# Interface edits in a minibinder against an SRPBCC domain-containing protein

The target, an SRPBCC domain-containing protein from the FCB group, is modelled with this sequence: MPAIRHLLTINAPPERIYKALTEEDGLQSWWTVGAKTRPNVGSKATFDFGSHFHNEMRIDDLRPVDRVVWTCVDGDEEWIGTHYSFELTRVPGGTELRFAHTNWQGETDFFATCSYNWAYYLSSLKEYCEKGEGRPYTGN

The starting design is a 64-residue minibinder: DEFENLERATIKLTKSFGAYFAIVTLITKDGDVQVVVEEPDSREAVRRAARKAVRRYRDILRRQ

Computed backbone of the complex, before any changes:
Amino acid sequence: MPAIRHLLTINAPPERIYKALTEEDGLQSWWTVGAKTRPNVGSKATFDFGSHFHNEMRIDDLRPVDRVVWTCVDGDEEWIGTHYSFELTRVPGGTELRFAHTNWQGETDFFATCSYNWAYYLSSLKEYCEKGEGRPYTGN
Amino acid sequence: DEFENLERATIKLTKSFGAYFAIVTLITKDGDVQVVVEEPDSREAVRRAARKAVRRYRDILRRQ
């Protein structure tokens, strides 16, 4: 099954990154201002990127401060059943983030677009965790 | 007793980049809770993490 993968280093402790990935105000600061979440395993979160792109995610795995996994349960048909994973490893001076968006049915044009957009938003996460200011989707 | 379904509570305290991080995990029959708090003071990190965890657990109970 195709997967989108990114590997980056963030010059921040994994605890700060984990908080940014799991809390509503963090998600609103780097990914989308339209994020609404309850941070319990098995709970659902919604991520709004405009009127036609709207995803509902289930939190499948929370390992503080190692790993966060979500599964898309509603939204775009190509995203339903896919998994987003963030694996955090302490390294000198920061954290290595291993990102994967897995279980795609094919390498479509949408898959390619999402690969590009994930790189953008992962850099937003990096800036948020390092400098306190991200670049979330704001609806403009 | 609102905590009768609580099976385990853990608190981890770490220091990284000049700040303290308190990580509270509650394992319960009603669902698990995990919170992380970052503070310059270790006692404040623990206090706020514990309070945040209890508040989130109570939110779970209200939805049942």

The site comprises a target helix bearing Glu15, Arg16, Tyr18 and Lys19, flanked by loops that present Pro13, Glu23, Arg38, Pro39, Asn40 and Pro64. The binder meets it with three strands, a loop and a helix. All structures and binding effects described here are computed predictions, and none has been measured.

Each variant is built on the running best, initially the starting design. Residues below belong to the binder unless marked as the target's.

## T14I + F21S + V36W

Thr14 hydrogen-bonds to target Glu15, Phe21 lies across target Pro13, Glu15 and Arg16, and Val36 rests on target Tyr18. In binding, this variant is predicted to be impaired. No reliable pose emerges, but losing the phenyl ring or crowding target Tyr18 with tryptophan could be responsible.

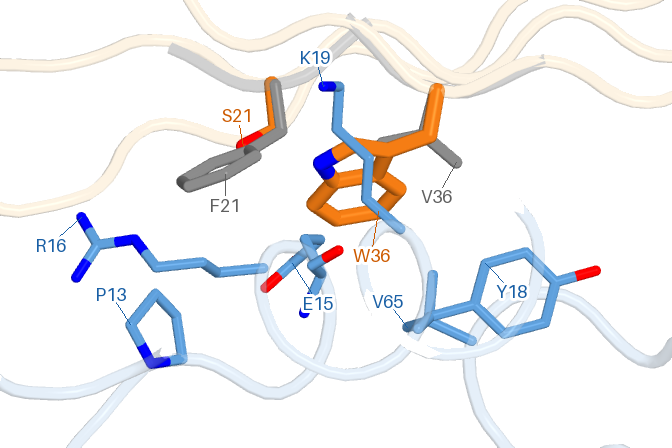
V36W and F21S near target Pro13, Arg16 and Tyr18, with old side chains gray, new ones orange and target residues blue. Each close-up shows one of several predicted models, with close polar atoms joined by dashes; the discussion ignores those that don't recur across predictions.

## F21A + K52M + I60Y

Phe21 covers the patch around target Pro13, Lys52 forms a salt bridge with target Glu23, and Ile60 contacts target Asn40. If these edits are made, binding is expected to be poorer. The binder cannot be placed with confidence, perhaps because both ring packing and a charge pair are removed.

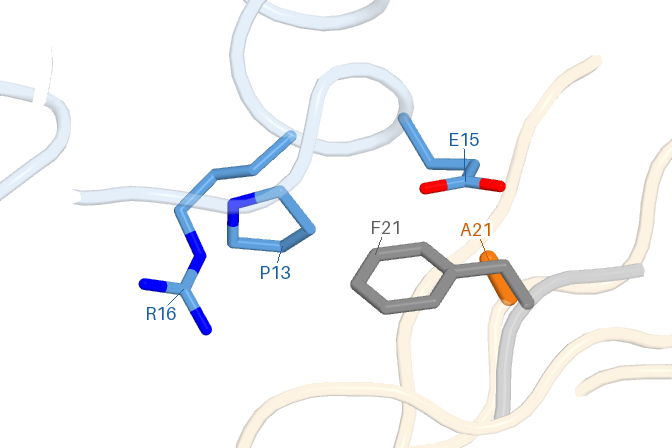
F21A beside target Pro13, Glu15 and Arg16.

## R56Y + D59E

Arg56 pairs with target Glu23 and leans on target Pro39, while Asp59 has no consistent partner. Once R56Y + D59E is introduced, the predicted interaction strengthens, and this variant becomes the running best. Tyr56 gives up the salt bridge but stays against target Pro39, and Glu59 pairs with target Arg38. Aromatic rings suit proline, and glutamate reaches farther than aspartate, so either edit may contribute.

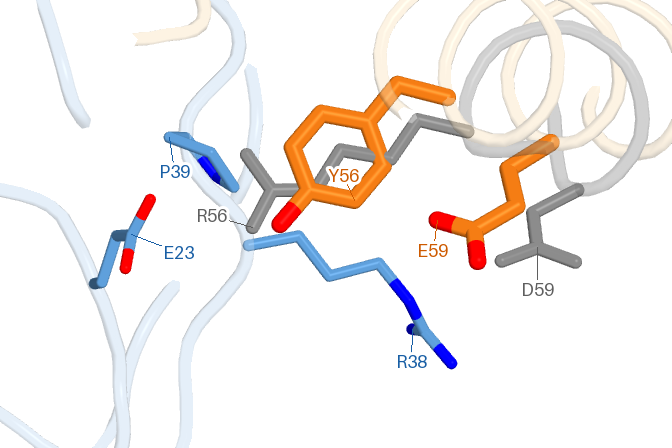
R56Y and D59E with target Glu23, Arg38 and Pro39.

## I23N + T25Y + R63Y

Ile23 grazes target Glu15, Pro64 and Val65, Thr25 makes no lasting contact, and Arg63 brushes target Asn40. The modelled complex binds less tightly than the running best. Its geometry is uncertain, although asparagine, polar and a poor strand former, might unsettle the second strand.

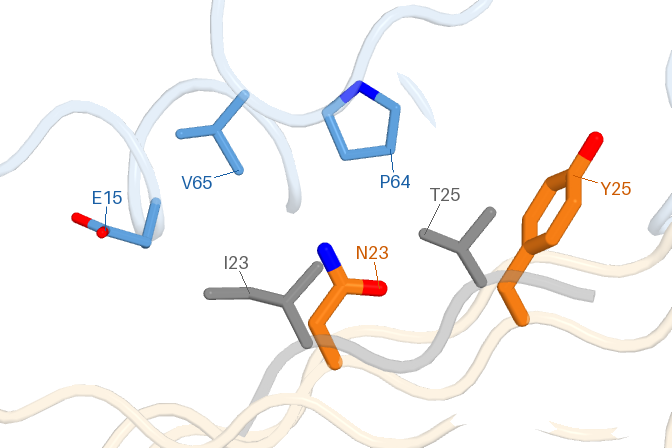
I23N and T25Y near target Glu15, Pro64 and Val65.

## I23M + K52R

Ile23 sits at the edge of target Pro64, and Lys52 pairs with target Glu23 near the like-charged target Lys19. Predicted binding is impaired in this variant. Both edits are conservative, and without a dependable pose the contacts offer no explanation.

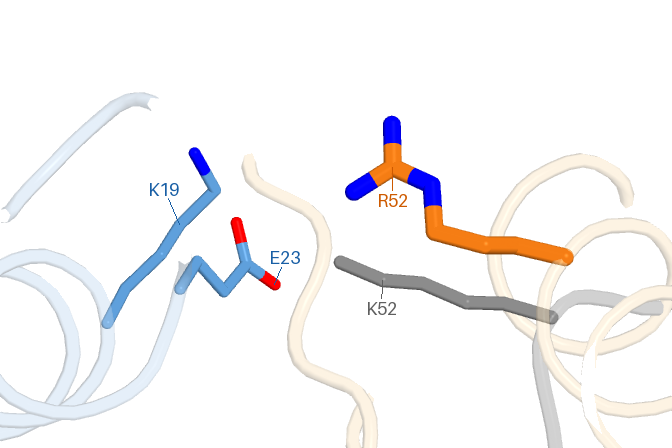
K52R with target Lys19 and Glu23.

## I23M + V36G + E59I

Ile23 skims the target, Val36 contacts target Tyr18 and Lys19, and Glu59 pairs with target Arg38. With these edits, binding is expected to be far poorer. No arrangement is well supported. Glycine removes packing and may loosen the third strand, while isoleucine cannot form a salt bridge.

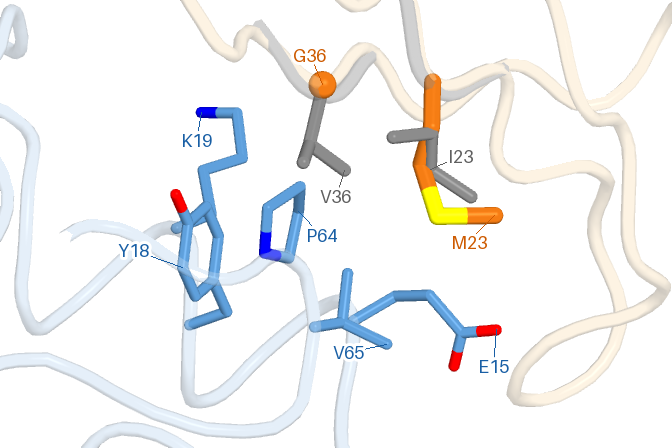
V36G and I23M near target Tyr18, Lys19, Pro64 and Val65.

## F17Q + E38R + I60L

Phe17 lies along target Asn11, Ala12 and Pro13, Glu38 pairs with target Arg16, and Ile60 just reaches target Asn40. Once these edits are introduced, the computed interaction weakens greatly. The new contacts are unresolved, but the charge reversal at position 38 plausibly repels target Arg16.

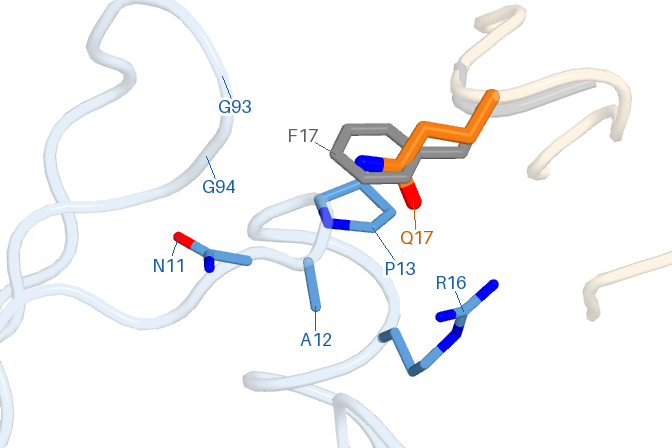
F17Q beside target Asn11, Ala12, Pro13 and Arg16.

## S16R + D32Y

Ser16 sits against target Pro13, and Asp32 lightly touches target Asn40 and Val41. The complex is predicted to bind far less tightly than the running best. It has no trustworthy pose, possibly because these much larger side chains lack room.

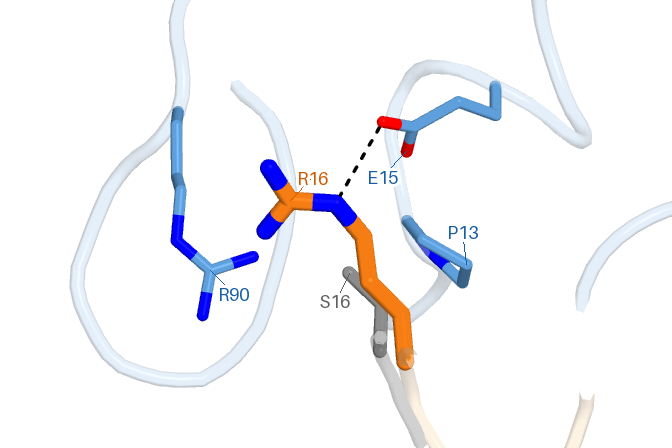
S16R with target Pro13, Glu15 and Arg90.

## I23K + R63H

Ile23 makes marginal contact around target Pro64, as Arg63 does with target Asn40. Modelled binding is severely impaired. The placement is uncertain, though lysine may be poorly accommodated beside the nonpolar target Pro64 and Val65.

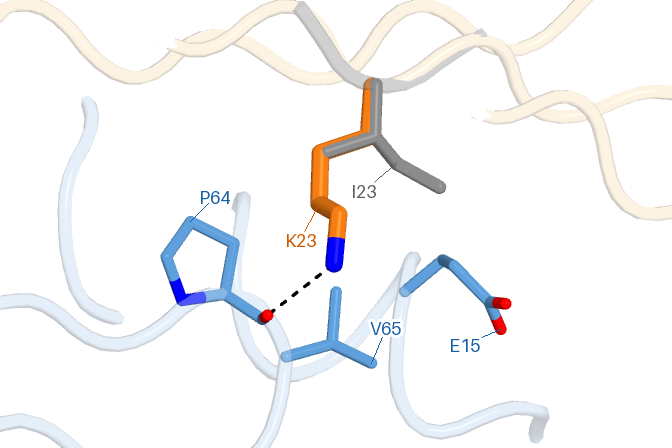
I23K near target Glu15, Pro64 and Val65.

## T14Y + I60T

Thr14 hydrogen-bonds to target Glu15, and Ile60 grazes target Asn40. If both are replaced, predicted binding is poorer. No convincing pose is found. Tyrosine carries its hydroxyl much farther from the backbone than threonine does, which could cost the hydrogen bond.

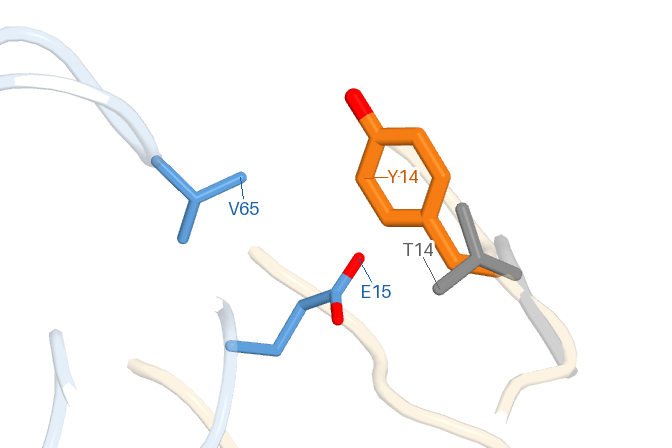
T14Y with target Glu15 and Val65.

## Q34V + R48K + R63E

Gln34 lies against target Tyr18 and Pro64, Arg48 has no regular target partner, and Arg63 brushes target Asn40. With these edits introduced, the modelled interaction strengthens, and all three are carried forward.

Val34 nestles among target Tyr18, Leu62 and Pro64, and its backbone hydrogen-bonds to that of target Pro39. Glu63 pairs with target Arg38, while Lys48 stays uninvolved. Elsewhere, Asp32 gains a backbone hydrogen bond with target Val41, Ile23 meets target Val65, and Tyr56 meets target Arg38. A compact hydrophobic residue and a complementary charge may together seat the binder more closely.

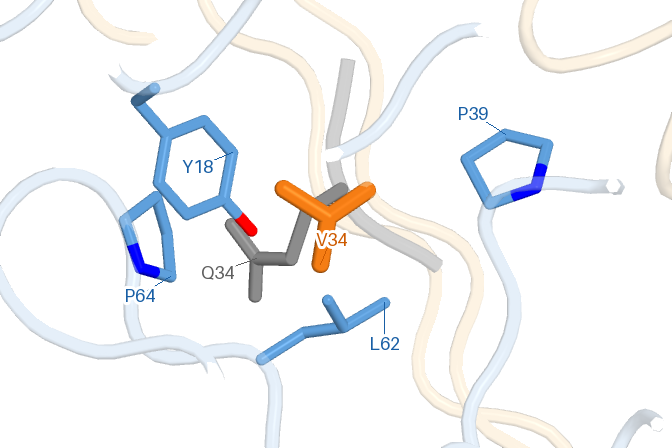
Q34V among target Tyr18, Pro39, Leu62 and Pro64.

## F17D + V33I + V36T

Phe17 covers target Asn11, Ala12, Pro13 and Gly93, Val33 skims target Pro39 and Asn40, and Val36 contacts target Tyr18 and Lys19. The complex is predicted to bind far more tightly than the running best, which this variant replaces.

Asp17 still touches target Pro13 and forms a salt bridge with target Arg16. Ile33 settles against target Asn40, and Thr36 contacts target Lys19 while making a backbone hydrogen bond with target Glu23. Glu38 now meets target Lys19, and Glu59 regains its pairing with target Arg38. Lys52 no longer sits close to target Lys19, Ile23 leaves target Val65, and Ser16 loses a hydrogen bond to target Arg90. Better polar complementarity probably outweighs the losses, though no single edit can be credited.

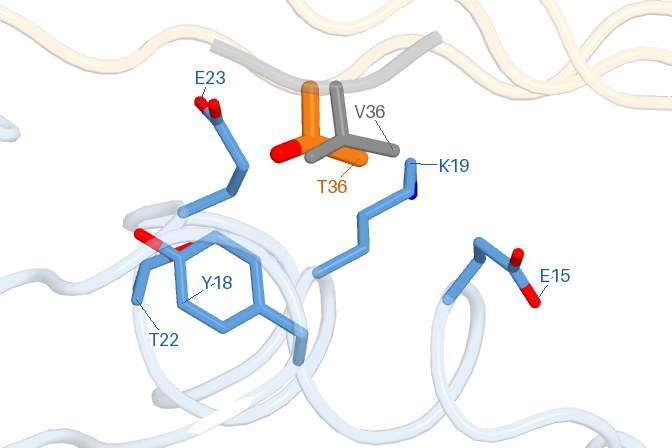
V36T with target Tyr18, Lys19, Thr22 and Glu23.

## F21N + Y56I + E63S

Phe21 spans target Pro13, Glu15 and Arg16, Tyr56 rests on target Arg38 and Pro39, and Glu63 pairs with target Arg38. In binding, the variant is computed to be strongly impaired. No reliable pose remains, perhaps because aromatic packing is removed on both sides of the site, along with a salt bridge.

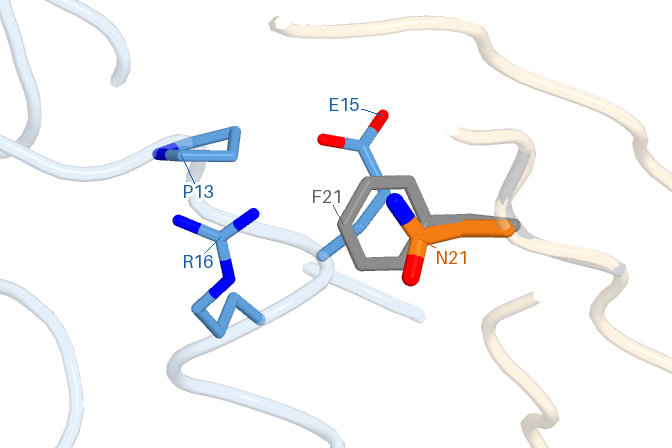
F21N beside target Pro13, Glu15 and Arg16.

## F21Y + I33F + V34M

Phe21 covers target Pro13, Ile33 contacts target Asn40, and Val34 fits among target Tyr18, Leu62 and Pro64. If these edits are made, binding is expected to be much poorer. The resulting contacts are unclear, but each edit enlarges an already packed side chain, which suggests crowding.

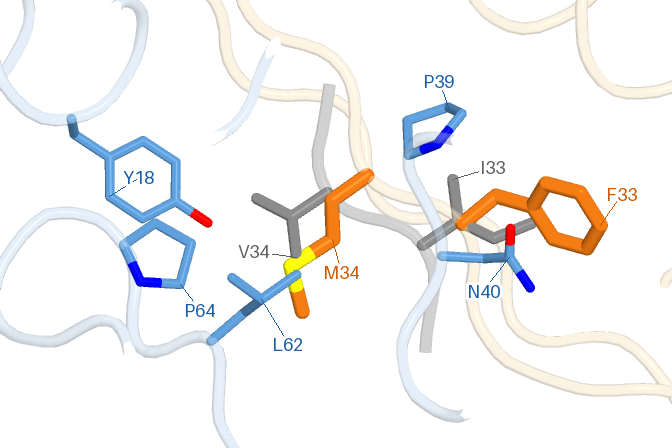
V34M and I33F near target Tyr18, Asn40, Leu62 and Pro64.

## F21H + V34I + Y56F

Phe21, Val34 and Tyr56 pack around target Pro13, Tyr18 and Pro39, respectively. Once they are replaced, the predicted interaction weakens. The binder adopts a different pose, in which His21 has no stable contact. Ile34 touches target His6 and pairs its backbone with those of target Arg5 and Leu7, while Phe56 meets target Arg5, Leu7 and Arg98. The move suggests that these modest changes together spoil the original fit.

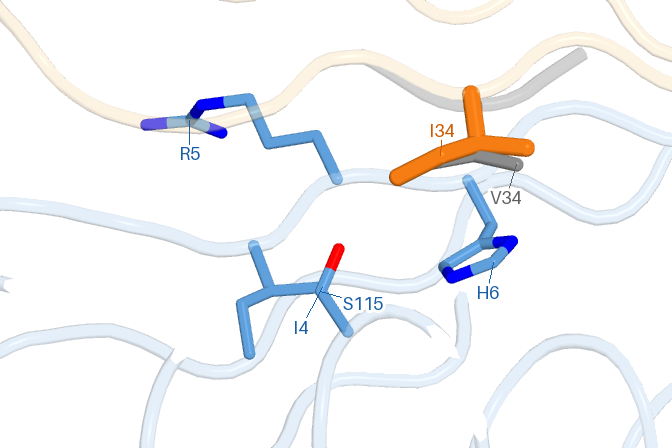
V34I with target Ile4, Arg5, His6 and Ser115.

## S42G + R51A

Ser42 and Arg51 lie in the helix, and neither steadily touches the target. The modelled complex binds less tightly than the running best. The replacements make no steady contact either, so the interface does not explain the result, although glycine might destabilize the helix.

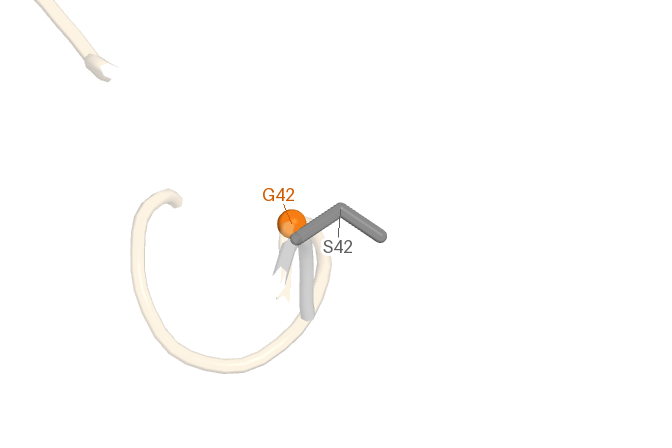
S42G, with no target residue close enough to draw.

## The resulting design

The overall best design carries R56Y + D59E, Q34V + R48K + R63E and F17D + V33I + V36T. Its interface is confidently modelled, and it is predicted to bind far better than the start.

Its sequence is: DEFENLERATIKLTKSDGAYFAIVTLITKDGDIVVTVEEPDSREAVRKAARKAVRYYREILREQ

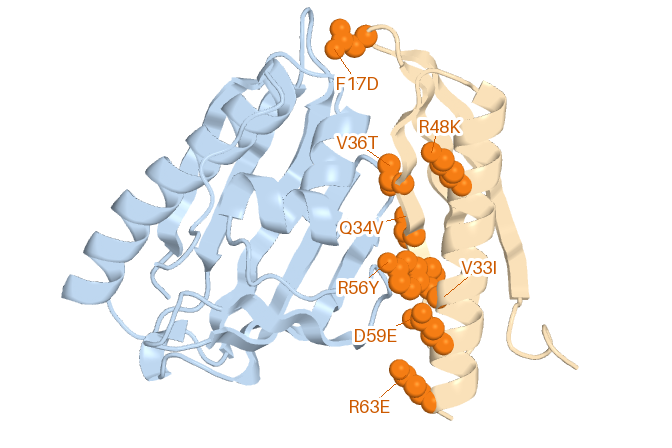
The final complex, with the target pale blue, the binder pale orange and side chains that differ from the start as orange spheres.

## What this target wants from a binder

The predictions favor a closely fitted third strand, with a compact hydrophobic Val34 against target Tyr18, Leu62 and Pro64, Ile33 on target Asn40, and a small, polar Thr36 by target Lys19. Backbone hydrogen bonds from positions 32 and 34 hold target Val41 and Pro39. On either side, the aromatic Phe21 and Tyr56 cover target Pro13 and Pro39, while the small Thr14 and Ser16 meet target Glu15 and Pro13.

They also favor complementary charges: acids at 17 and 38 for target Arg16, acids at 59 and 63 for target Arg38, and lysine at 52 for target Glu23.

Because edits always come in groups, warnings about single positions are inferences. The predictions disfavor replacing Phe21 or Ile23, reversing the charge at 38, placing glycine at 36, and putting large side chains at 14, 16, 32, 34 or 36.